# Mutating a minibinder against a Gp5/type VI secretion system Vgr protein

The target is a Gp5/type VI secretion system Vgr protein OB-fold domain-containing protein from Pseudomonadota.

Target sequence: MTGVTRQVGTVSAVDADRVQARVRLPECDNLRTNWLNVLQRNTQDNKDYWLPDVGEQVEVLLDANGEDGVILGTVYSDVDKPPFSDKNIRGTRFADGAEYSYNRKTHTLSDHPGRH

Starting minibinder sequence: SAREELRRKFWELYRQGKGPEALSAVTVPYEGREIPIKDLSLSTAVQILFNEVGLTKDEITELMLAQ

A model of the two together, with the target as the first chain:
């Protein structure tokens, strides 16, 4: 496997059953990729399940033909800012405001539901 | 187990800075054969390196771009 490239693109479509997404590549004249697997931390005994949102920026590795590859994850930007700015926090905040997080400095566990 | 052996073989070379060599030398079973990781699809290779070998995304990216 040679000619691998790394790019940042925008998710244009999501397939929740296959855990795949298509990505629009601005550096390639907004060419849309094939369906790319979304890399999960665990898939065998423990199983992870997450998908990017349409319109979200993702980092991809692409093979030499430039249309197949894998989505490594999402990246924050000036538009999509992180929910935290503290190296002592690990956590997740959902679109409806739900959150679970842990602050290792204050030893605070947050776990609360979102809003309607 | 086969997963533990795969991880051990890969890390033996990877620790020495021999990542490209590990991609060629370390194999996985496929259709009754042993196939080098470098001969898999990019998606499958990255998935194995991340989930089974335990490389970080940055380590995998650096390794794949060096090919």
């Amino acid at each position: 496997m040679t000619g691998v490239t790394r790019q940042v693109g925008t998710v244009s479509a999501v397939d929740a059953d296959r855990v795949q997404a298509r990505v629009r590549l601005p550096e390639c004249d907004n060419l849309r990729t094939n369906w790319l697997n979304v890399l999960q931390r665990n898939t065998q005994d423990n199983k992870d399940y997450w998908l990017p949102d349409v319109g979200e920026q993702v980092e991809v590795l692409l093979d030499a033909n430039g249309e197949d590859g894998v989505i490594l994850g999402t990246v924050y930007s000036d538009v999509d800012k992180p929910p935290f700015s503290d190296k002592n926090i690990r956590g997740t905040r959902f679109a409806d405001g739900a959150e679970y997080s842990y602050n290792r400095k204050t030893h605070t566990l947050s776990d609360h539901p979102g809003r309607h | 187990s086969a997963r533990e052996e795969l991880r051990r073989k890969f890390w033996e070379l990877y620790r020495q800075g021999k990542g490209p060599e590990a991609l060629s030398a370390v194999t996985v079973p496929y259709e009754g054969r042993e196939i080098p990781i470098k001969d898999l699809s990019l998606s499958t290779a990255v998935q194995i390196l991340f989930n089974e070998v335990g490389l970080t995304k940055d380590e995998i990216t650096e390794l794949m771009l060096a090919q």

All structures and changes in binding described here were computed, not measured.

## Design 1: Phe50→Tyr and Lys57→Asn

The predicted affinity conferred by Phe50→Tyr and Lys57→Asn trailed far behind that of the running best, the starting binder. On binder helix 3, tyrosine packed against target Leu39, Gln40 and Arg41, as phenylalanine had. On helix 4, lysine had lain against target Leu39 and Leu72 and hydrogen-bonded to the Leu72 backbone, whereas the shorter asparagine kept only the Leu72 packing. Lost reach may explain the drop, although the two mutations were not separated.

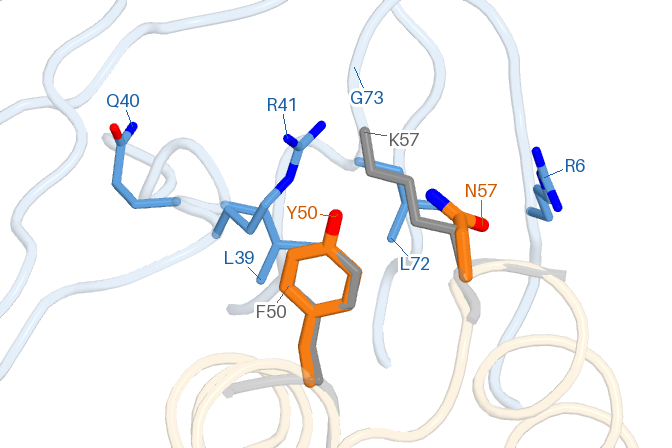
Phe50→Tyr and Lys57→Asn near target Leu39, Gln40, Arg41 and Leu72, with old side chains gray, new ones orange and target residues blue. Only one of the repeated predictions is pictured each time, with dashes for its possible hydrogen bonds; the text counts only contacts that most of the models share.

## Design 2: Phe50→Gly

With Phe50→Gly on the binder, predicted affinity decreased sharply relative to the running best. No reliable bound arrangement emerged. Glycine removed the ring that had covered target Leu39, Gln40 and Arg41, and it also tends to destabilize helices, so both packing and fold may have suffered.

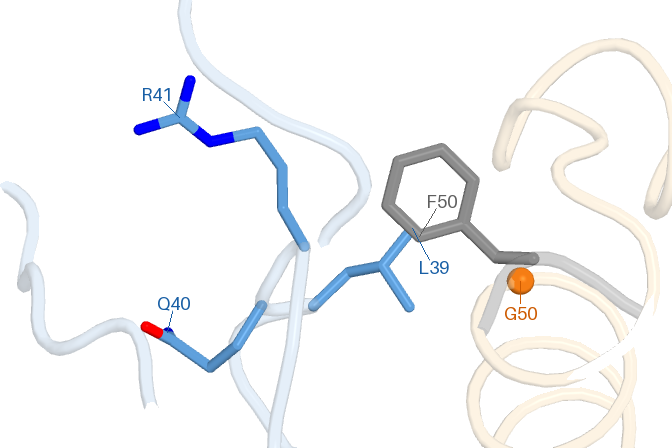
Phe50→Gly overlaid on the earlier design's pose, beside target Leu39, Gln40 and Arg41.

## Design 3: Leu42→Ile

Leu42→Ile lowered the binder's predicted affinity. Leucine, on helix 3, had nestled among target Met1, Val4, Leu61, Leu62 and Asp63. Isoleucine reached target Gly69 but lost Leu61, and binder Asn51 lost its hydrogen bond to target Thr43. The two side chains are equal in size, so branching nearer the backbone probably fitted this site less well.

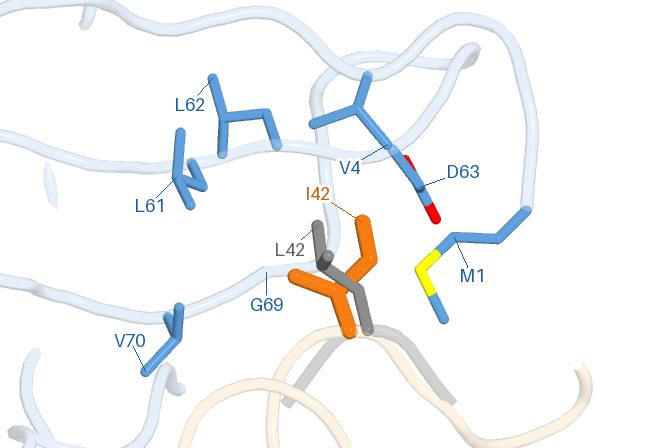
Leu42→Ile among target Met1, Val4, Leu61, Leu62, Asp63 and Gly69.

## Design 4: Val46→Leu and Gln67→Arg

The modelled affinity conferred by Val46→Leu and Gln67→Arg fell well short of the running best. The binder could not be placed with confidence. Its Val46, on helix 3, had rested on target Leu39 and Val70, while its terminal Gln67 had only grazed the target. Crowding by the larger leucine was a plausible cause, but a role for arginine could not be excluded.

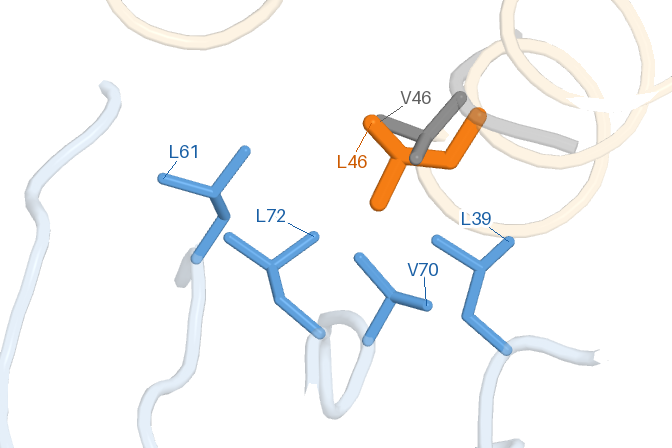
Val46→Leu overlaid on the earlier design's pose, near target Leu39, Leu61, Val70 and Leu72.

## Design 5: Leu40→Ile and Ala45→Pro

With Leu40→Ile and Ala45→Pro, expected affinity decreased greatly relative to the running best. The model found no convincing complex. Binder Leu40, in a loop, and Ala45, in helix 3, had merely brushed target Met1, so direct contacts explained little. Proline lacks the amide hydrogen needed within a helix and may have distorted helix 3, although it was not tested alone.

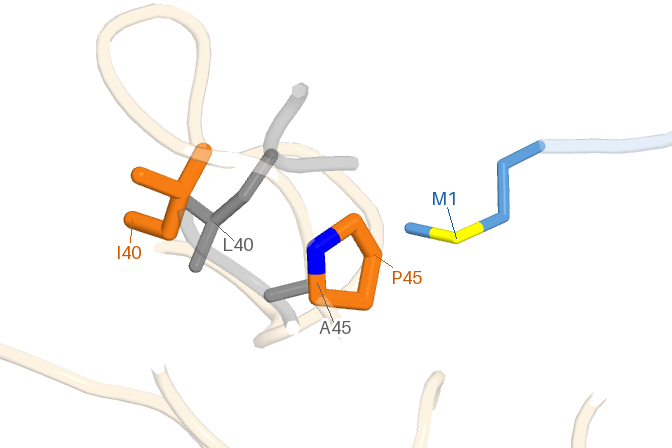
Leu40→Ile and Ala45→Pro overlaid on the earlier design's pose, near target Met1.

## Design 6: Leu42→Phe and Leu65→Met

Together, Leu42→Phe and Leu65→Met raised predicted affinity, and this design became the running best. Phenylalanine gave up target Met1 but kept Val4, Leu61, Leu62 and Asp63. It also extended to target Asp68 and Gly69, with a backbone hydrogen bond to Asp68. Methionine, on helix 4, packed on target Val4, Thr5 and Arg6, as leucine had.

Nearby contacts shifted too. Binder Ser43 switched its hydrogen bond from target Asn37 to Asp68, binder Gln47 bonded to Asn37, and binder Asp58 formed a salt bridge with target Arg6. Binder Val46 lost target Leu39, and binder Phe50 lost target Gln40. The larger ring may have reseated helix 3, but this design alone could not apportion the credit.

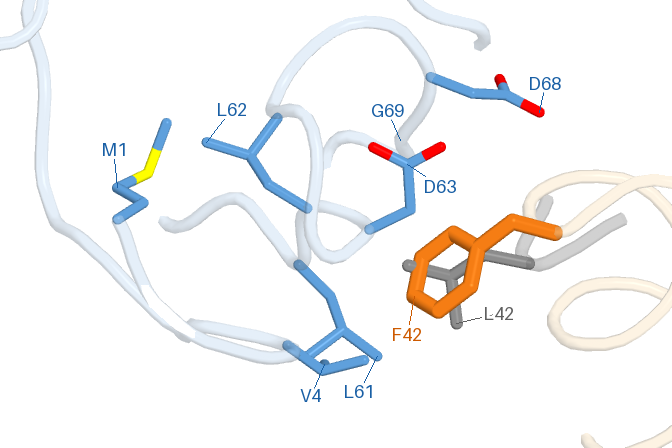
Leu42→Phe among target Met1, Val4, Leu61, Leu62, Asp63, Asp68 and Gly69.

## Design 7: Leu6→Trp and Met64→Phe

The predicted affinity conferred by Leu6→Trp and Met64→Phe trailed that of the new running best. Binder position 6, in helix 1, made no lasting target contact with either side chain. On helix 4, Phe64 packed on target Val4, which methionine had only skimmed, but the neighboring Met65 lost target Thr5 and Arg6. The ring may have displaced its neighbor, or tryptophan may have disturbed the fold.

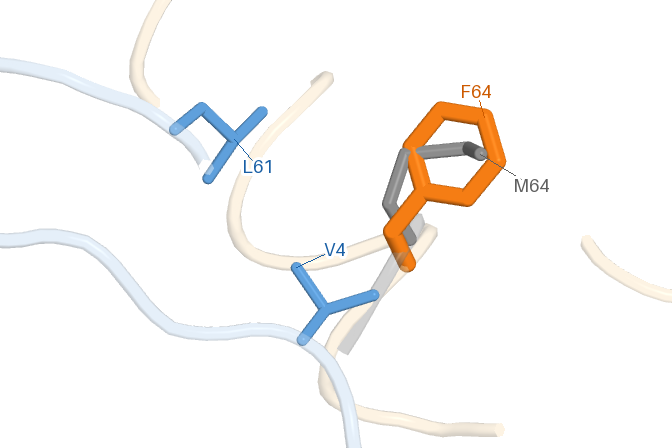
Met64→Phe beside target Val4 and Leu61.

## Design 8: Val46→Met and Phe50→Ala

With Val46→Met and Phe50→Ala, computed affinity decreased steeply relative to the running best. The binder's placement became uncertain. Its Val46 had packed on target Leu61 and Val70, and its Phe50 on target Leu39. Enlarging the first and trimming the second echoed designs 4 and 2, so either change could have spoiled the hydrophobic fit.

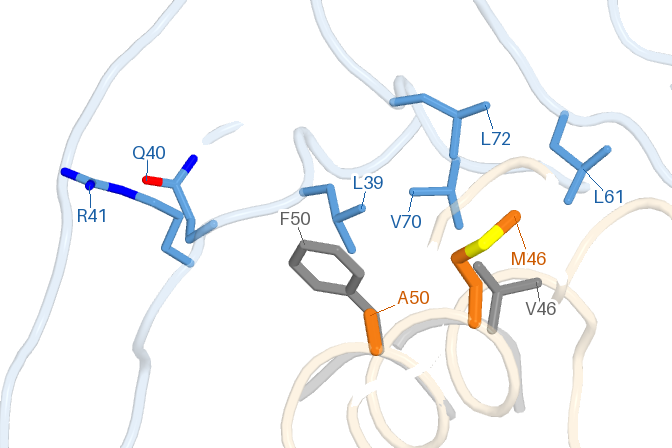
Val46→Met and Phe50→Ala overlaid on the earlier design's pose, near target Leu39, Leu61 and Val70.

## Design 9: Phe42→Leu

Phe42→Leu lowered predicted affinity. The restored leucine regained target Met1 but lost Asp68 and Gly69. Binder Ser43 returned from target Asp68 to Asn37, and binder Gln47 lost its bond to Asn37. Because Met65 remained, this reversal isolated a benefit of phenylalanine, probably from filling the site more fully and holding helix 3 near target Asp68.

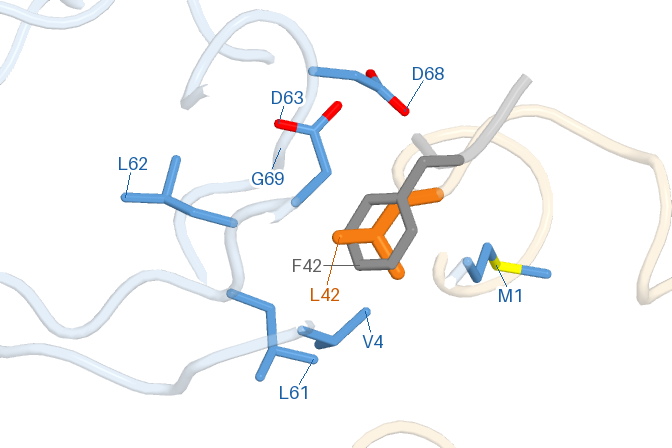
Phe42→Leu among target Met1, Val4, Leu61, Asp63, Asp68 and Gly69.

## Design 10: Trp11→Tyr and Met65→Leu

The expected affinity conferred by Trp11→Tyr and Met65→Leu was below that of the running best. Neither residue at binder position 11, in helix 1, engaged the target steadily. Leu65 kept target Val4 but lost Thr5 and Arg6, and binder Thr61 lost target Leu61. Flexible methionine may have suited this edge better, although the helix 1 mutation clouded the comparison.

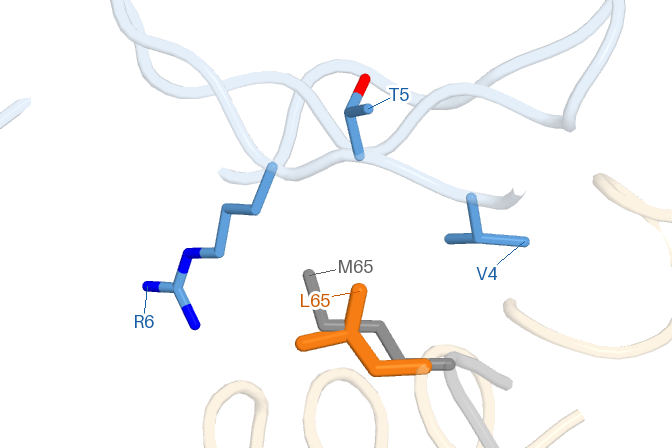
Met65→Leu beside target Val4, Thr5 and Arg6.

## Design 11: Lys57→Arg

With Lys57→Arg on the binder, predicted affinity decreased relative to the running best. Arginine preserved the charge, the packing on target Leu72 and the hydrogen bond to its backbone. However, it lost target Leu39, and binder Ser43 lost a backbone hydrogen bond to target Asp68. The broad guanidinium group apparently fitted less neatly than lysine's slender tip.

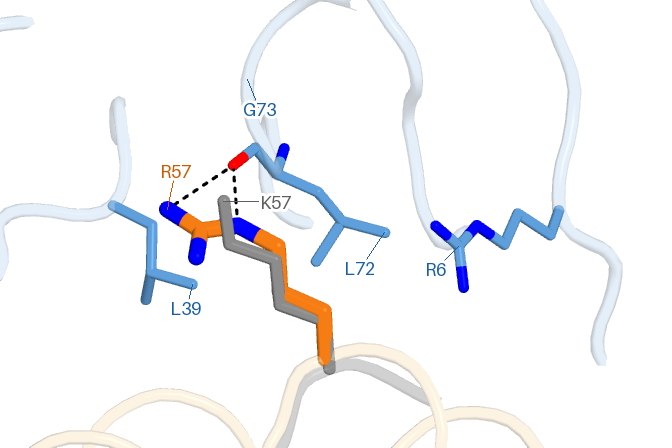
Lys57→Arg near target Arg6, Leu39, Leu72 and Gly73.

## Design 12: Lys57→Tyr

Lys57→Tyr greatly lowered modelled affinity. No dependable binding geometry was found. Lysine had combined a flexible hydrocarbon stem against target Leu39 and Leu72 with an amine that bonded to the Leu72 backbone. A rigid, uncharged ring probably could not fill both roles.

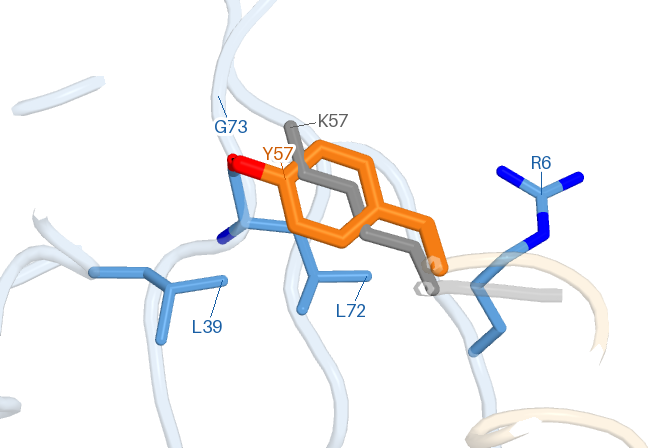
Lys57→Tyr near target Arg6, Leu39, Leu72 and Gly73.

## Design 13: Gln47→Ile

The predicted affinity conferred by Gln47→Ile exceeded that of the running best, and the mutation was carried forward. Glutamine, on binder helix 3, had hydrogen-bonded to target Asn37, whereas isoleucine packed against that residue. A surface hydrogen bond competes with water and may contribute little, so nonpolar packing could have been worth more, even against a polar partner.

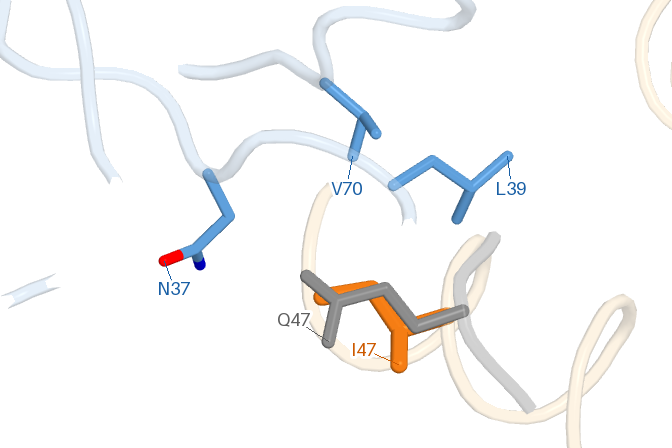
Gln47→Ile near target Asn37, Leu39 and Val70.

## Design 14: Phe42→Asn

With Phe42→Asn, computed affinity decreased drastically relative to the running best, which now carried Ile47. The model could not settle the binder on the target. Small, polar asparagine was presumably a poor substitute for a ring seated against target Val4, Leu61 and Leu62.

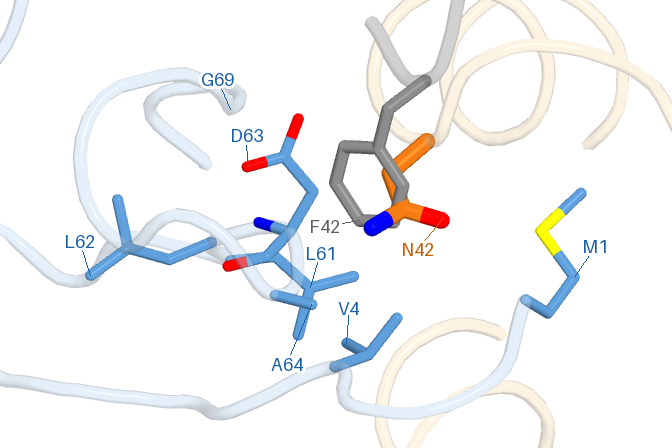
Phe42→Asn among target Val4, Leu61, Leu62, Asp63 and Gly69.

## Design 15: Phe42→Ile

Phe42→Ile lowered predicted affinity by a wide margin. Isoleucine retained target Val4, Asp63, Asp68 and Gly69, including the backbone hydrogen bond to Asp68, but lost Leu61 and Leu62. Binder Ser43 again exchanged target Asp68 for Asn37, and binder Val46 moved from target Leu61 to Leu39. As in design 3, isoleucine missed Leu61, suggesting that this site required reach as well as hydrophobicity.

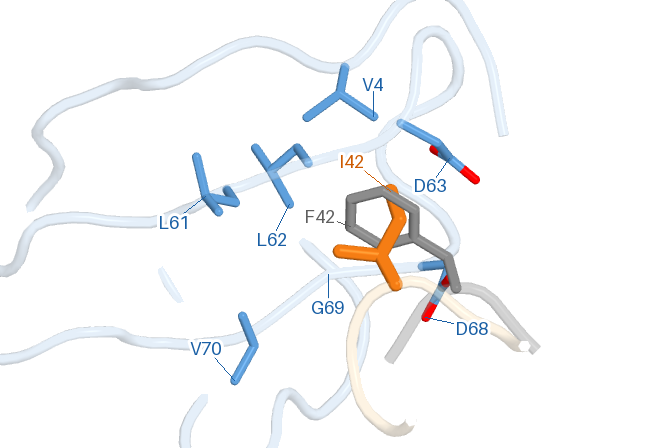
Phe42→Ile among target Val4, Leu61, Leu62, Asp63, Asp68 and Gly69.

## Design 16: Phe50→Gln

The expected affinity conferred by Phe50→Gln lay far below that of the running best. The bound arrangement was again unresolved. Glutamine is well tolerated in helices, so the likelier cause was the loss of the binder's nonpolar ring against target Leu39.

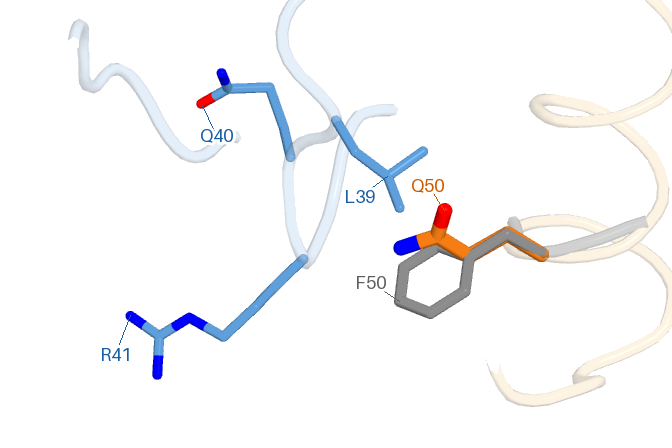
Phe50→Gln overlaid on the earlier design's pose, beside target Leu39, Gln40 and Arg41.

## What the predictions favor for this target

Design 13 was the best overall, carrying Leu42→Phe, Gln47→Ile and Leu65→Met. Its interface was modelled with confidence, and its predicted affinity was far above that of the starting binder.

Final minibinder sequence: SAREELRRKFWELYRQGKGPEALSAVTVPYEGREIPIKDLSFSTAVIILFNEVGLTKDEITELMMAQ

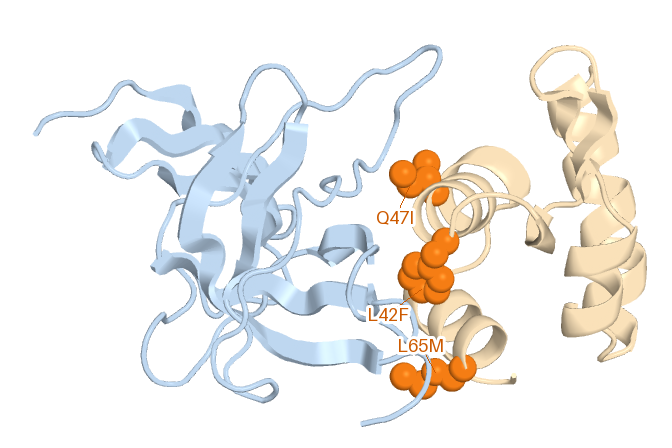
The final complex, with the target pale blue, the binder pale orange and side chains that differ from the start shown as orange spheres.

The predictions favored a nonpolar face on binder helix 3. Position 42 did best with phenylalanine, spanning target Val4, Leu61, Leu62 and the Asp68–Gly69 segment. Isoleucine was preferred to glutamine at 47, against target Asn37, and phenylalanine to every replacement tried at 50, against target Leu39. Compact valine appeared to suit position 46, over target Leu61 and Val70, although it was never varied alone.

On helix 4, the predictions favored lysine at 57, packing on target Leu39 and Leu72 while bonding to the Leu72 backbone. More tentatively, they favored methionine at 65, along target Val4, Thr5 and Arg6. Polar contacts that were never mutated completed the interface: binder Arg3 with target Gln44, binder Ser43 with target Asp68, binder Asn51 with the target Gln40 backbone, and binder Asp58 and Thr61 with target Arg6.

The predictions argued against smaller or polar side chains at binder positions 42 and 50, and against bulkier ones at 57. On evidence from paired mutations only, they also discouraged enlarging positions 46 and 64 or placing proline within helix 3.